# Antibody substitutions against a fimbrial-type adhesion domain

The target is a fimbrial-type adhesion domain-containing protein from Enterobacterales.

Target sequence: MLSIGGGGEIVPAGCTIMKSNILVPMGKRDKSDFQGVGSSTAWENVDIPLSCSQSAKINVRIDAVADGSAPGLMKLDGAPGDMAASGVGIQLYYRSDNNPVAFGQERFYQQSANGGNESVQLKARYYQTHERIVPGTANGTATFTLTYK

Starting antibody Fv, with heavy (H:) and light (L:) chains each numbered sequentially: VH: EVQLQESGPSLVKPSQTLSLTCSVTGDSVSSRYWSWIRKFPGNKLEYMGYIDQRGSTYYHPSLKSRISITRDTSKNQYYLQLNSVTTEDTATYYCASNLLRVWGAGTTVTVSS VL: DIVLTQSPATLSVTPGDSVSLSCRASQSVSDFLHWYQQKSHESPRLLIKYASQSLSGIPSRFSGSGSGTDFTLSINSVETEDFGMYFCQQDQTDPQTFGGGTKLEIK

Backbone model:
């Protein structure tokens, strides 16, 4: 007798998700690194390694508390005693096509034609949202979700 | 396929305002950020600035007091305005897409009395 | 501003030669370094993104390497269509900056 798993639907090839949450360690910055609203720090690479089946279609959704003042911008995490920095956010883009992350929206990233190791390649930076910056801790948290089709 | 085309005057007098238009086809001007770059005589390239998907801008610090980048989504165009030009602003001006993958053909602007 | 220094300024070669073009940054740009070709009377064309990542439609004889401050564009077996200007560009740190260029010319 031949047995095939997956019930009554054909499940597309998938990828192994490593983490449901992504920590973005951005370090401390001097407010002299900013030159007015819209100025930014240097980009930092953010890579999400995957292990995929052959022909897996990689769809991604990234969730964070969005800041609507610029594309791909998320708000900083809170800190104990309200010691979080203000006047800046974390901007998150895809390196593959240089498009901003649309938080909460699923997008097709790529297909893993041969399977194996794949990576969702992102970049992140601090972005000045207000003329006045209040120094403090400047951490951000995003949740990464994969869907397989 | 995205295509970009610069248009505007080829000659501008010192102290006047340089105004250039970039016409975008194959994509919406509001879907990506768009750049202005110029190439001086002697092959020196300068990144001038960009306008993002929301209409927010970034400008090179040396130009910030006299540059303006704007867009018109109904015409699918974005614009460069450079005030108080001098002969040092003589260059070929390019519009370009994000990652600078697609460039316009370039338009040469001479600043001369 | 991050200064990108390209060398040599001019490189004279015979078609079929393999060459390397250098770009050195005044401070680390990680892998945020991109290479462009500009032929006479044409607009620039992106050849290599993020130091070493290939692009669809670019001949495989073009490759890039390096990270941090030292970067190389390699052309394996130069063809007659490859002569022209080559620029590196960094976009890690604003303002984005370009190198001064290397002219690749026929010997």
């Amino acid at each position: 007798m031949l047995s095939i798993g997956g019930g009554g639907e054909i499940v597309p090839a998938g990828c192994t998700i490593m983490k449901s949450n992504i920590l973005v360690p951005m370090g401390k910055r001097d407010k002299s690194d900013f030159q007015g609203v819209g100025s930014s720090t240097a980009w930092e690479n953010v890579d999400i390694p995957l292990s995929c089946s052959q022909s897996a279609k990689i769809n991604v959704r990234i969730d964070a508390v969005a800041d609507g003042s610029a594309p791909g911008l998320m708000k900083l995490d809170g800190a104990p005693g309200d010691m979080a920095a203000s006047g800046v956010g974390i901007q998150l883009y895809y390196r593959s096509d240089n498009n901003p992350v649309a938080f909460g929206q699923e997008r097709f990233y790529q297909q893993s034609a041969n399977g194996g190791n794949e990576s969702v390649q992102l970049k992140a930076r601090y972005y000045q949202t207000h003329e006045r910056i209040v120094p403090g801790t400047a951490n951000g948290t995003a949740t990464f979700t994969l869907t397989y089709k | 396929e995205v295509q970009l085309q610069e248009s505007g005057p080829s000659l501008v007098k010192p102290s006047q305002t340089l105004s250039l238009t970039c016409s975008v086809t194959g994509d919406s001007v509001s879907s990506r950020y768009w750049s202005w770059i110029r190439k001086f005589p002697g092959n020196k390239l300068e990144y001038m600035g960009y306008i993002d998907q929301r209409g927010s801008t970034y400008y090179h610090p040396s130009l910030k007091s006299r540059i303006s980048i704007t867009r018109d989504t109904s015409k699918n165009q974005y614009y460069l305005q450079l005030n108080s030009v001098t002969t040092e602003d003589t260059a070929t001006y390019y519009c370009a897409s994000n990652l600078l993958r697609v460039w316009g053909a370039g338009t040469t602007v001479t600043v001369s009395s | 501003d991050i200064v990108l220094t390209q060398s040599p300024a001019t490189l004279s070669v015979t078609p079929g030669d393999s060459v390397s073009l250098s770009c050195r940054a005044s401070q680390s740009v990680s892998d945020f370094l991109h290479w462009y070709q500009q032929k006479s009377h044409e607009s620039p064309r992106l050849l290599i993104k993020y130091a070493s990542q290939s692009l669809s439609g670019i001949p495989s004889r073009f490759s890039g390497s390096g990270s941090g401050t030292d970067f190389t564009l390699s052309i394996n077996s130069v063809e007659t269509e490859d002569f022209g200007m080559y620029f590196c560009q960094q976009d890690q740190t604003d303002p984005q900056t370009f190198g001064g260029g290397t002219k690749l010319e026929i010997k």

Every structure and every effect on binding described here comes from computation, not experiment.

## Round 1: H:Arg32 to Gln

H:Arg32, in CDR-H1, only grazes target Asn99. Can replacing it with Gln be regarded as beneficial?

Prediction: No, it is inconsequential. Gln grazes the same residue, so the positive charge seems to matter little. The starting design remains the reference, the best so far.

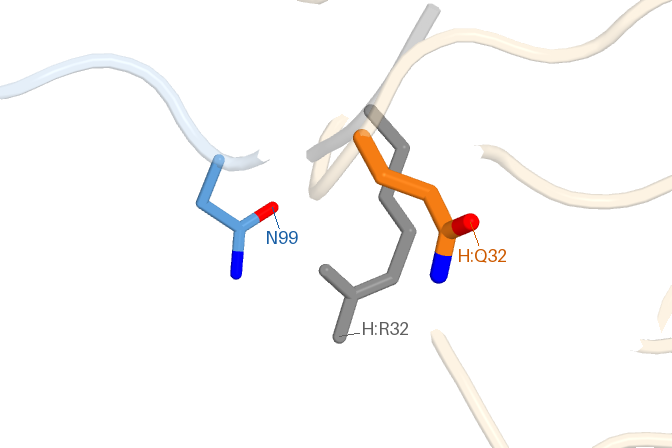
H:Arg32 to Gln beside target Asn99, with the old side chain gray, the new one orange and target residues blue. These views use one predicted model apiece and draw its polar contacts as dashes; the text goes by what most predictions agree on, which may be fewer bonds.

## Round 2: L:Ser52 to Thr

L:Ser52, in CDR-L2, has no steady contact with the target. In which direction does Thr shift affinity?

Prediction: Neither; affinity is likely unchanged. Thr makes no lasting contact either, and the substitution is set aside.

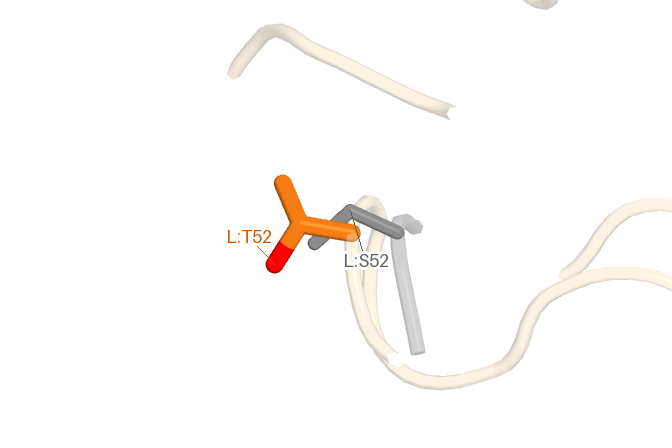
L:Ser52 to Thr, with no target residue near enough to draw.

## Round 3: H:Leu99 to Ile

H:Leu99, in CDR-H3, rests against target Asp97 and Asn98. With Ile, is binding tightened or loosened?

Prediction: Seemingly neither. Ile holds Asn98 but lets go of Asp97, while L:Phe32 picks up target Glu44. Either branching pattern appears to fit, and Leu stays.

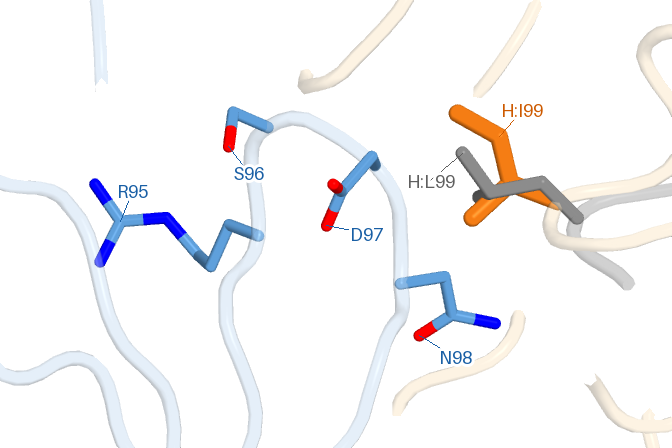
H:Leu99 to Ile beside the target stretch from Arg95 to Asn98.

## Round 4: L:Phe32 to Glu

L:Phe32, in CDR-L1, packs against target Trp43, Asn45 and Lys123. Does Glu undermine what the reference does well?

Prediction: Yes, severely, so Phe stays. Glu still touches Trp43 and forms salt bridges with target Arg95 and Lys123. L:Asp31 also pairs with Arg95, and L:Asp91 gains a backbone hydrogen bond to Trp43. However, the Asn45 contact goes, L:Gln92 loses its packing and backbone-to-backbone bond with Trp43, and H:Leu99 leaves Asp97. The new charge pairs probably cannot replace the broad packing of an aromatic ring.

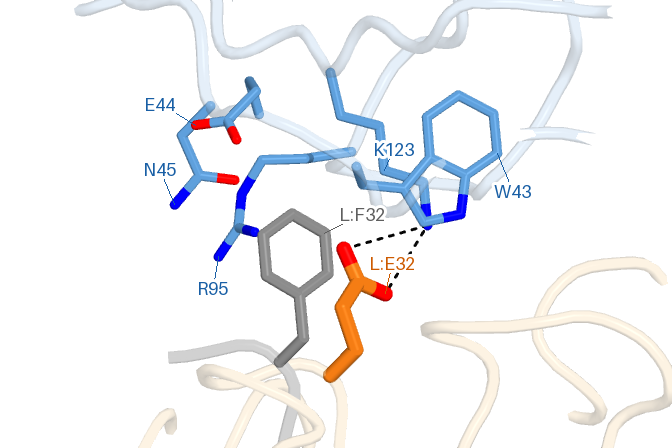
L:Phe32 to Glu among target Trp43, Glu44, Asn45, Arg95 and Lys123.

## Round 5: H:Arg54 to Gly

H:Arg54, in CDR-H2, hydrogen-bonds to the backbone of target Gly68 and lies against Ala70 and Pro71. Is Gly beneficial for engaging the target?

Prediction: Yes, and this design becomes the reference. Gly merely brushes Pro71, and H:Leu99 loses target Asp97, so the contacts do not explain the gain. Glycine may let the loop turn more comfortably, or spare the cost of immobilizing a long side chain.

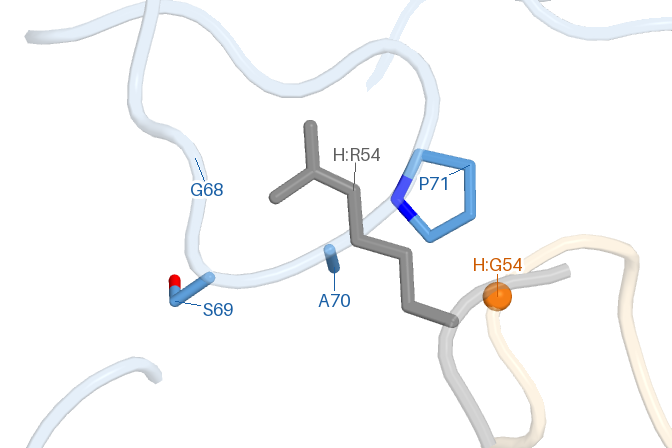
H:Arg54 to Gly beside target Gly68, Ser69, Ala70 and Pro71.

## Round 6: H:Asp52 to Tyr

H:Asp52, also in CDR-H2, sits against target Pro71. Which way does Tyr move affinity?

Prediction: Downward; affinity likely drops, and Asp is kept. Tyr still meets Pro71, but neighboring H:Gln53 comes away from target Pro100. Aromatic rings often pair well with proline, yet this one may be bulky enough to displace the loop.

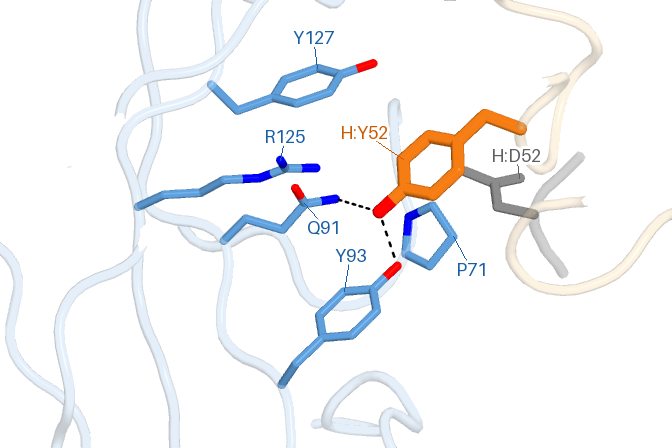
H:Asp52 to Tyr near target Pro71, Gln91, Tyr93, Arg125 and Tyr127.

## Round 7: L:Asp91 to Trp

L:Asp91, in CDR-L3, lightly touches target Trp43 and Lys123. Does Trp tighten or loosen binding?

Prediction: It loosens it greatly, by the look of it, and is discarded. No reliable bound arrangement emerges, so the new contacts are unknown. The large indole may simply have no room here.

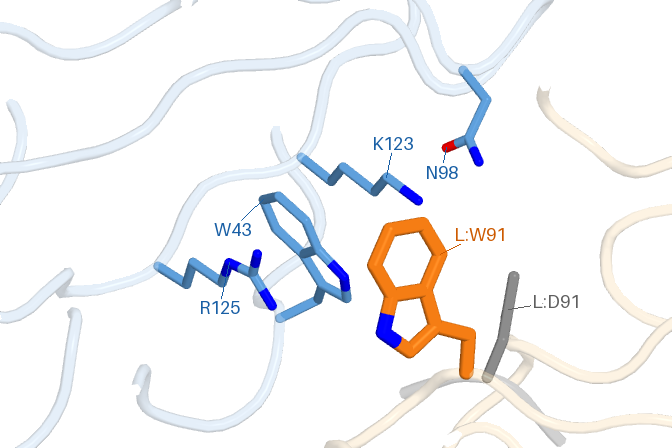
L:Asp91 to Trp near target Trp43, Asn98, Lys123 and Arg125.

## Round 8: L:Asp31 to Leu

L:Asp31, in CDR-L1, hydrogen-bonds to target Asn45. Does Leu undermine the reference's hold on the target?

Prediction: Yes, badly, and Asp remains. The antibody can no longer be placed on the target with confidence. Leucine's side chain cannot hydrogen-bond, which plausibly leaves Asn45 without a needed polar partner.

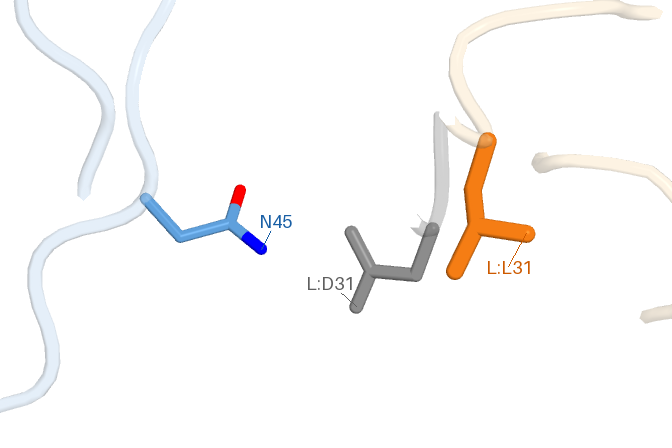
L:Asp31 to Leu beside target Asn45.

## Round 9: L:Phe32 to Thr

In the current reference, L:Phe32 contacts target Trp43, Asn45, Arg95 and Lys123. Can Thr be considered beneficial?

Prediction: No, it is highly detrimental and is dropped. The modelled complex is too uncertain to show contacts. Since both a charged and a small neutral replacement fare poorly, the ring's size and flat surface are probably what count.

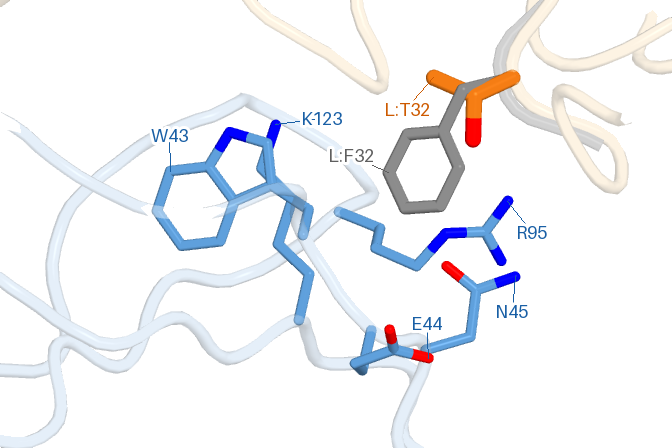
L:Phe32 to Thr among target Trp43, Glu44, Asn45, Arg95 and Lys123.

## Round 10: L:Asp91 to Ser

L:Asp91 is again the starting point, just reaching target Trp43 and Lys123. In which direction does Ser shift affinity?

Prediction: Neither; affinity likely holds steady, and the reference keeps Asp. Ser only skims Trp43. Taken with the Trp result, this suggests that small size matters more here than negative charge.

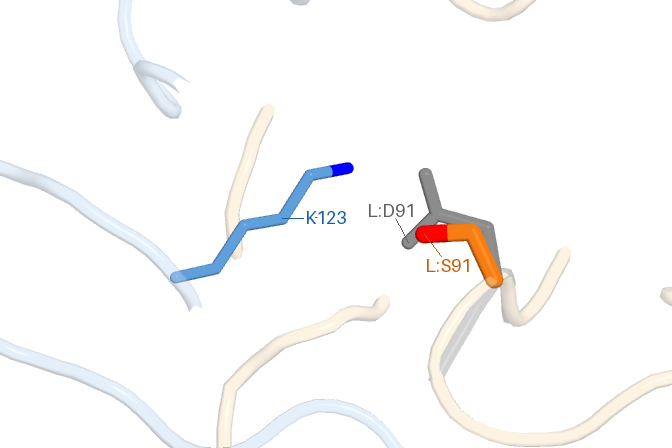
L:Asp91 to Ser beside target Lys123.

## Round 11: H:Ser56 to Asn

H:Ser56, in CDR-H2, makes no consistent contact with the target. With Asn, is binding tightened or loosened?

Prediction: Tightened, it appears, and Asn joins H:Gly54 in the new reference. It hydrogen-bonds to the backbone of target Ser69. The longer amide side chain probably spans a gap that serine cannot.

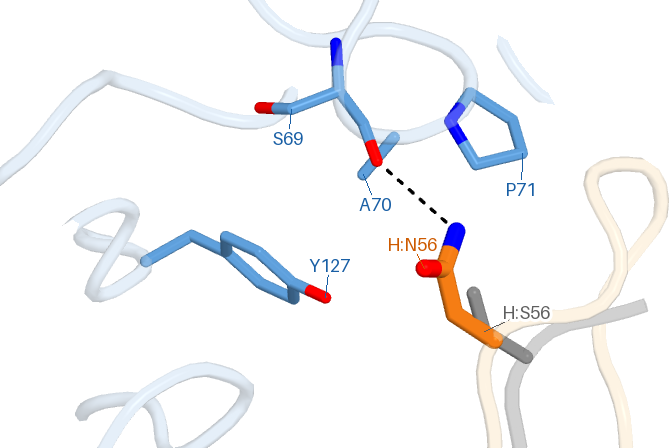
H:Ser56 to Asn near target Ser69, Ala70, Pro71 and Tyr127.

## Round 12: L:Thr93 to Phe

L:Thr93, in CDR-L3, barely reaches target Ala42. Does Phe undermine what the reference achieves?

Prediction: No, it keeps pace, though it is not carried forward. The ring settles against Ala42, but so small a partner may offer too little surface to matter.

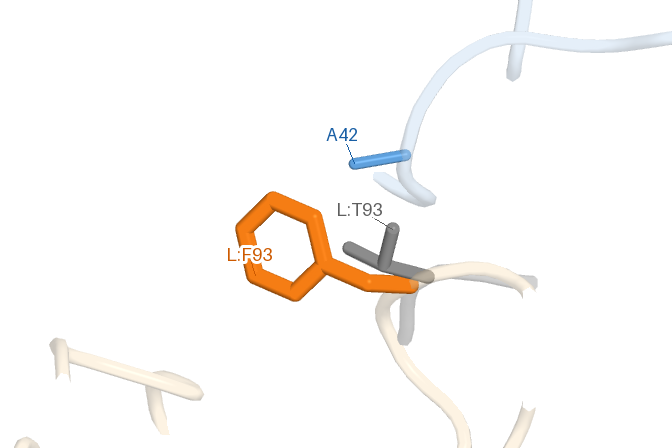
L:Thr93 to Phe beside target Ala42.

## Round 13: H:Ser31 to Thr

H:Ser31, in CDR-H1, makes glancing contact with target Asn99. Is Thr beneficial for engagement?

Prediction: No, it is inconsequential, and Ser stays. The contact remains faint, so the added methyl group seems to find nothing to grip.

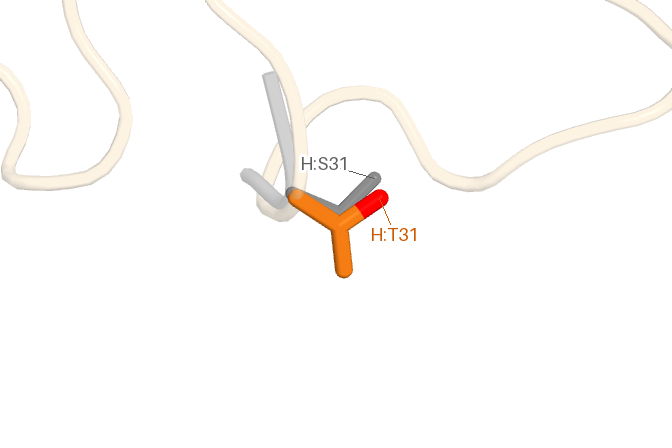
H:Ser31 to Thr, with no target residue close enough to be shown.

## Round 14: H:Tyr33 to Asp

H:Tyr33, in CDR-H1, hydrogen-bonds to target Asn98. Which way does Asp move affinity?

Prediction: Upward; affinity likely rises, and this design becomes the reference. Asp gives up Asn98 to pack against target Tyr93 and hydrogen-bond with it, while H:Gln53 loses its own bond to that tyrosine. A carboxylate is a good acceptor for a phenolic hydroxyl and may be the better partner.

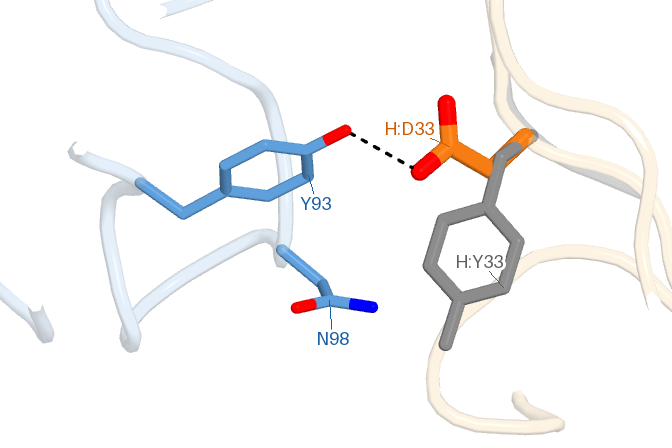
H:Tyr33 to Asp near target Tyr93 and Asn98.

## The resulting design

The best design carries H:Arg54 to Gly, H:Ser56 to Asn and H:Tyr33 to Asp, with the light chain unchanged. It is predicted to bind far better than the start, through a confidently modelled interface.

Final sequence: VH: EVQLQESGPSLVKPSQTLSLTCSVTGDSVSSRDWSWIRKFPGNKLEYMGYIDQGGNTYYHPSLKSRISITRDTSKNQYYLQLNSVTTEDTATYYCASNLLRVWGAGTTVTVSS VL: DIVLTQSPATLSVTPGDSVSLSCRASQSVSDFLHWYQQKSHESPRLLIKYASQSLSGIPSRFSGSGSGTDFTLSINSVETEDFGMYFCQQDQTDPQTFGGGTKLEIK

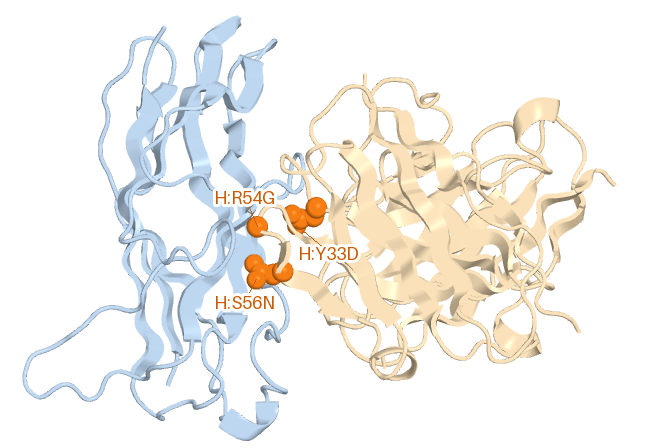
The whole final complex, with the target pale blue, the antibody pale orange and the side chains that differ from the start as orange spheres.

## What the target wants from a binder

On the light chain, the predictions favor aromatic Phe at L:32 against target Trp43, Asn45, Arg95 and Lys123, a hydrogen-bonding Asp at L:31 for Asn45, and a small residue such as Asp or Ser at L:91.

On the heavy chain, they favor compact residues: Asp at H:33 for target Tyr93, Asp at H:52 against Pro71, Gly at H:54, and Asn at H:56 for the Ser69 backbone. Either Leu or Ile serves at H:99, against Asn98.

Other modelled contacts are never tested by substitution. L:Gln92 binds the backbone of target Trp43, L:Asp94 and H:Tyr50 engage Arg125, L:Tyr50 meets Arg95, and L:Lys49 and L:Gln53 bond to Ser96 and Gln121 respectively. H:Gln53 rests on target Pro71 and Pro100, and H:Asn98 pairs with target Asn98.

The substitutions tried at H:31, H:32, L:52 and L:93 make little predicted difference. The predictions argue against bulky rings at L:91 or H:52, a hydrophobic residue at L:31, and giving up the L:Phe32 ring, even in exchange for salt bridges.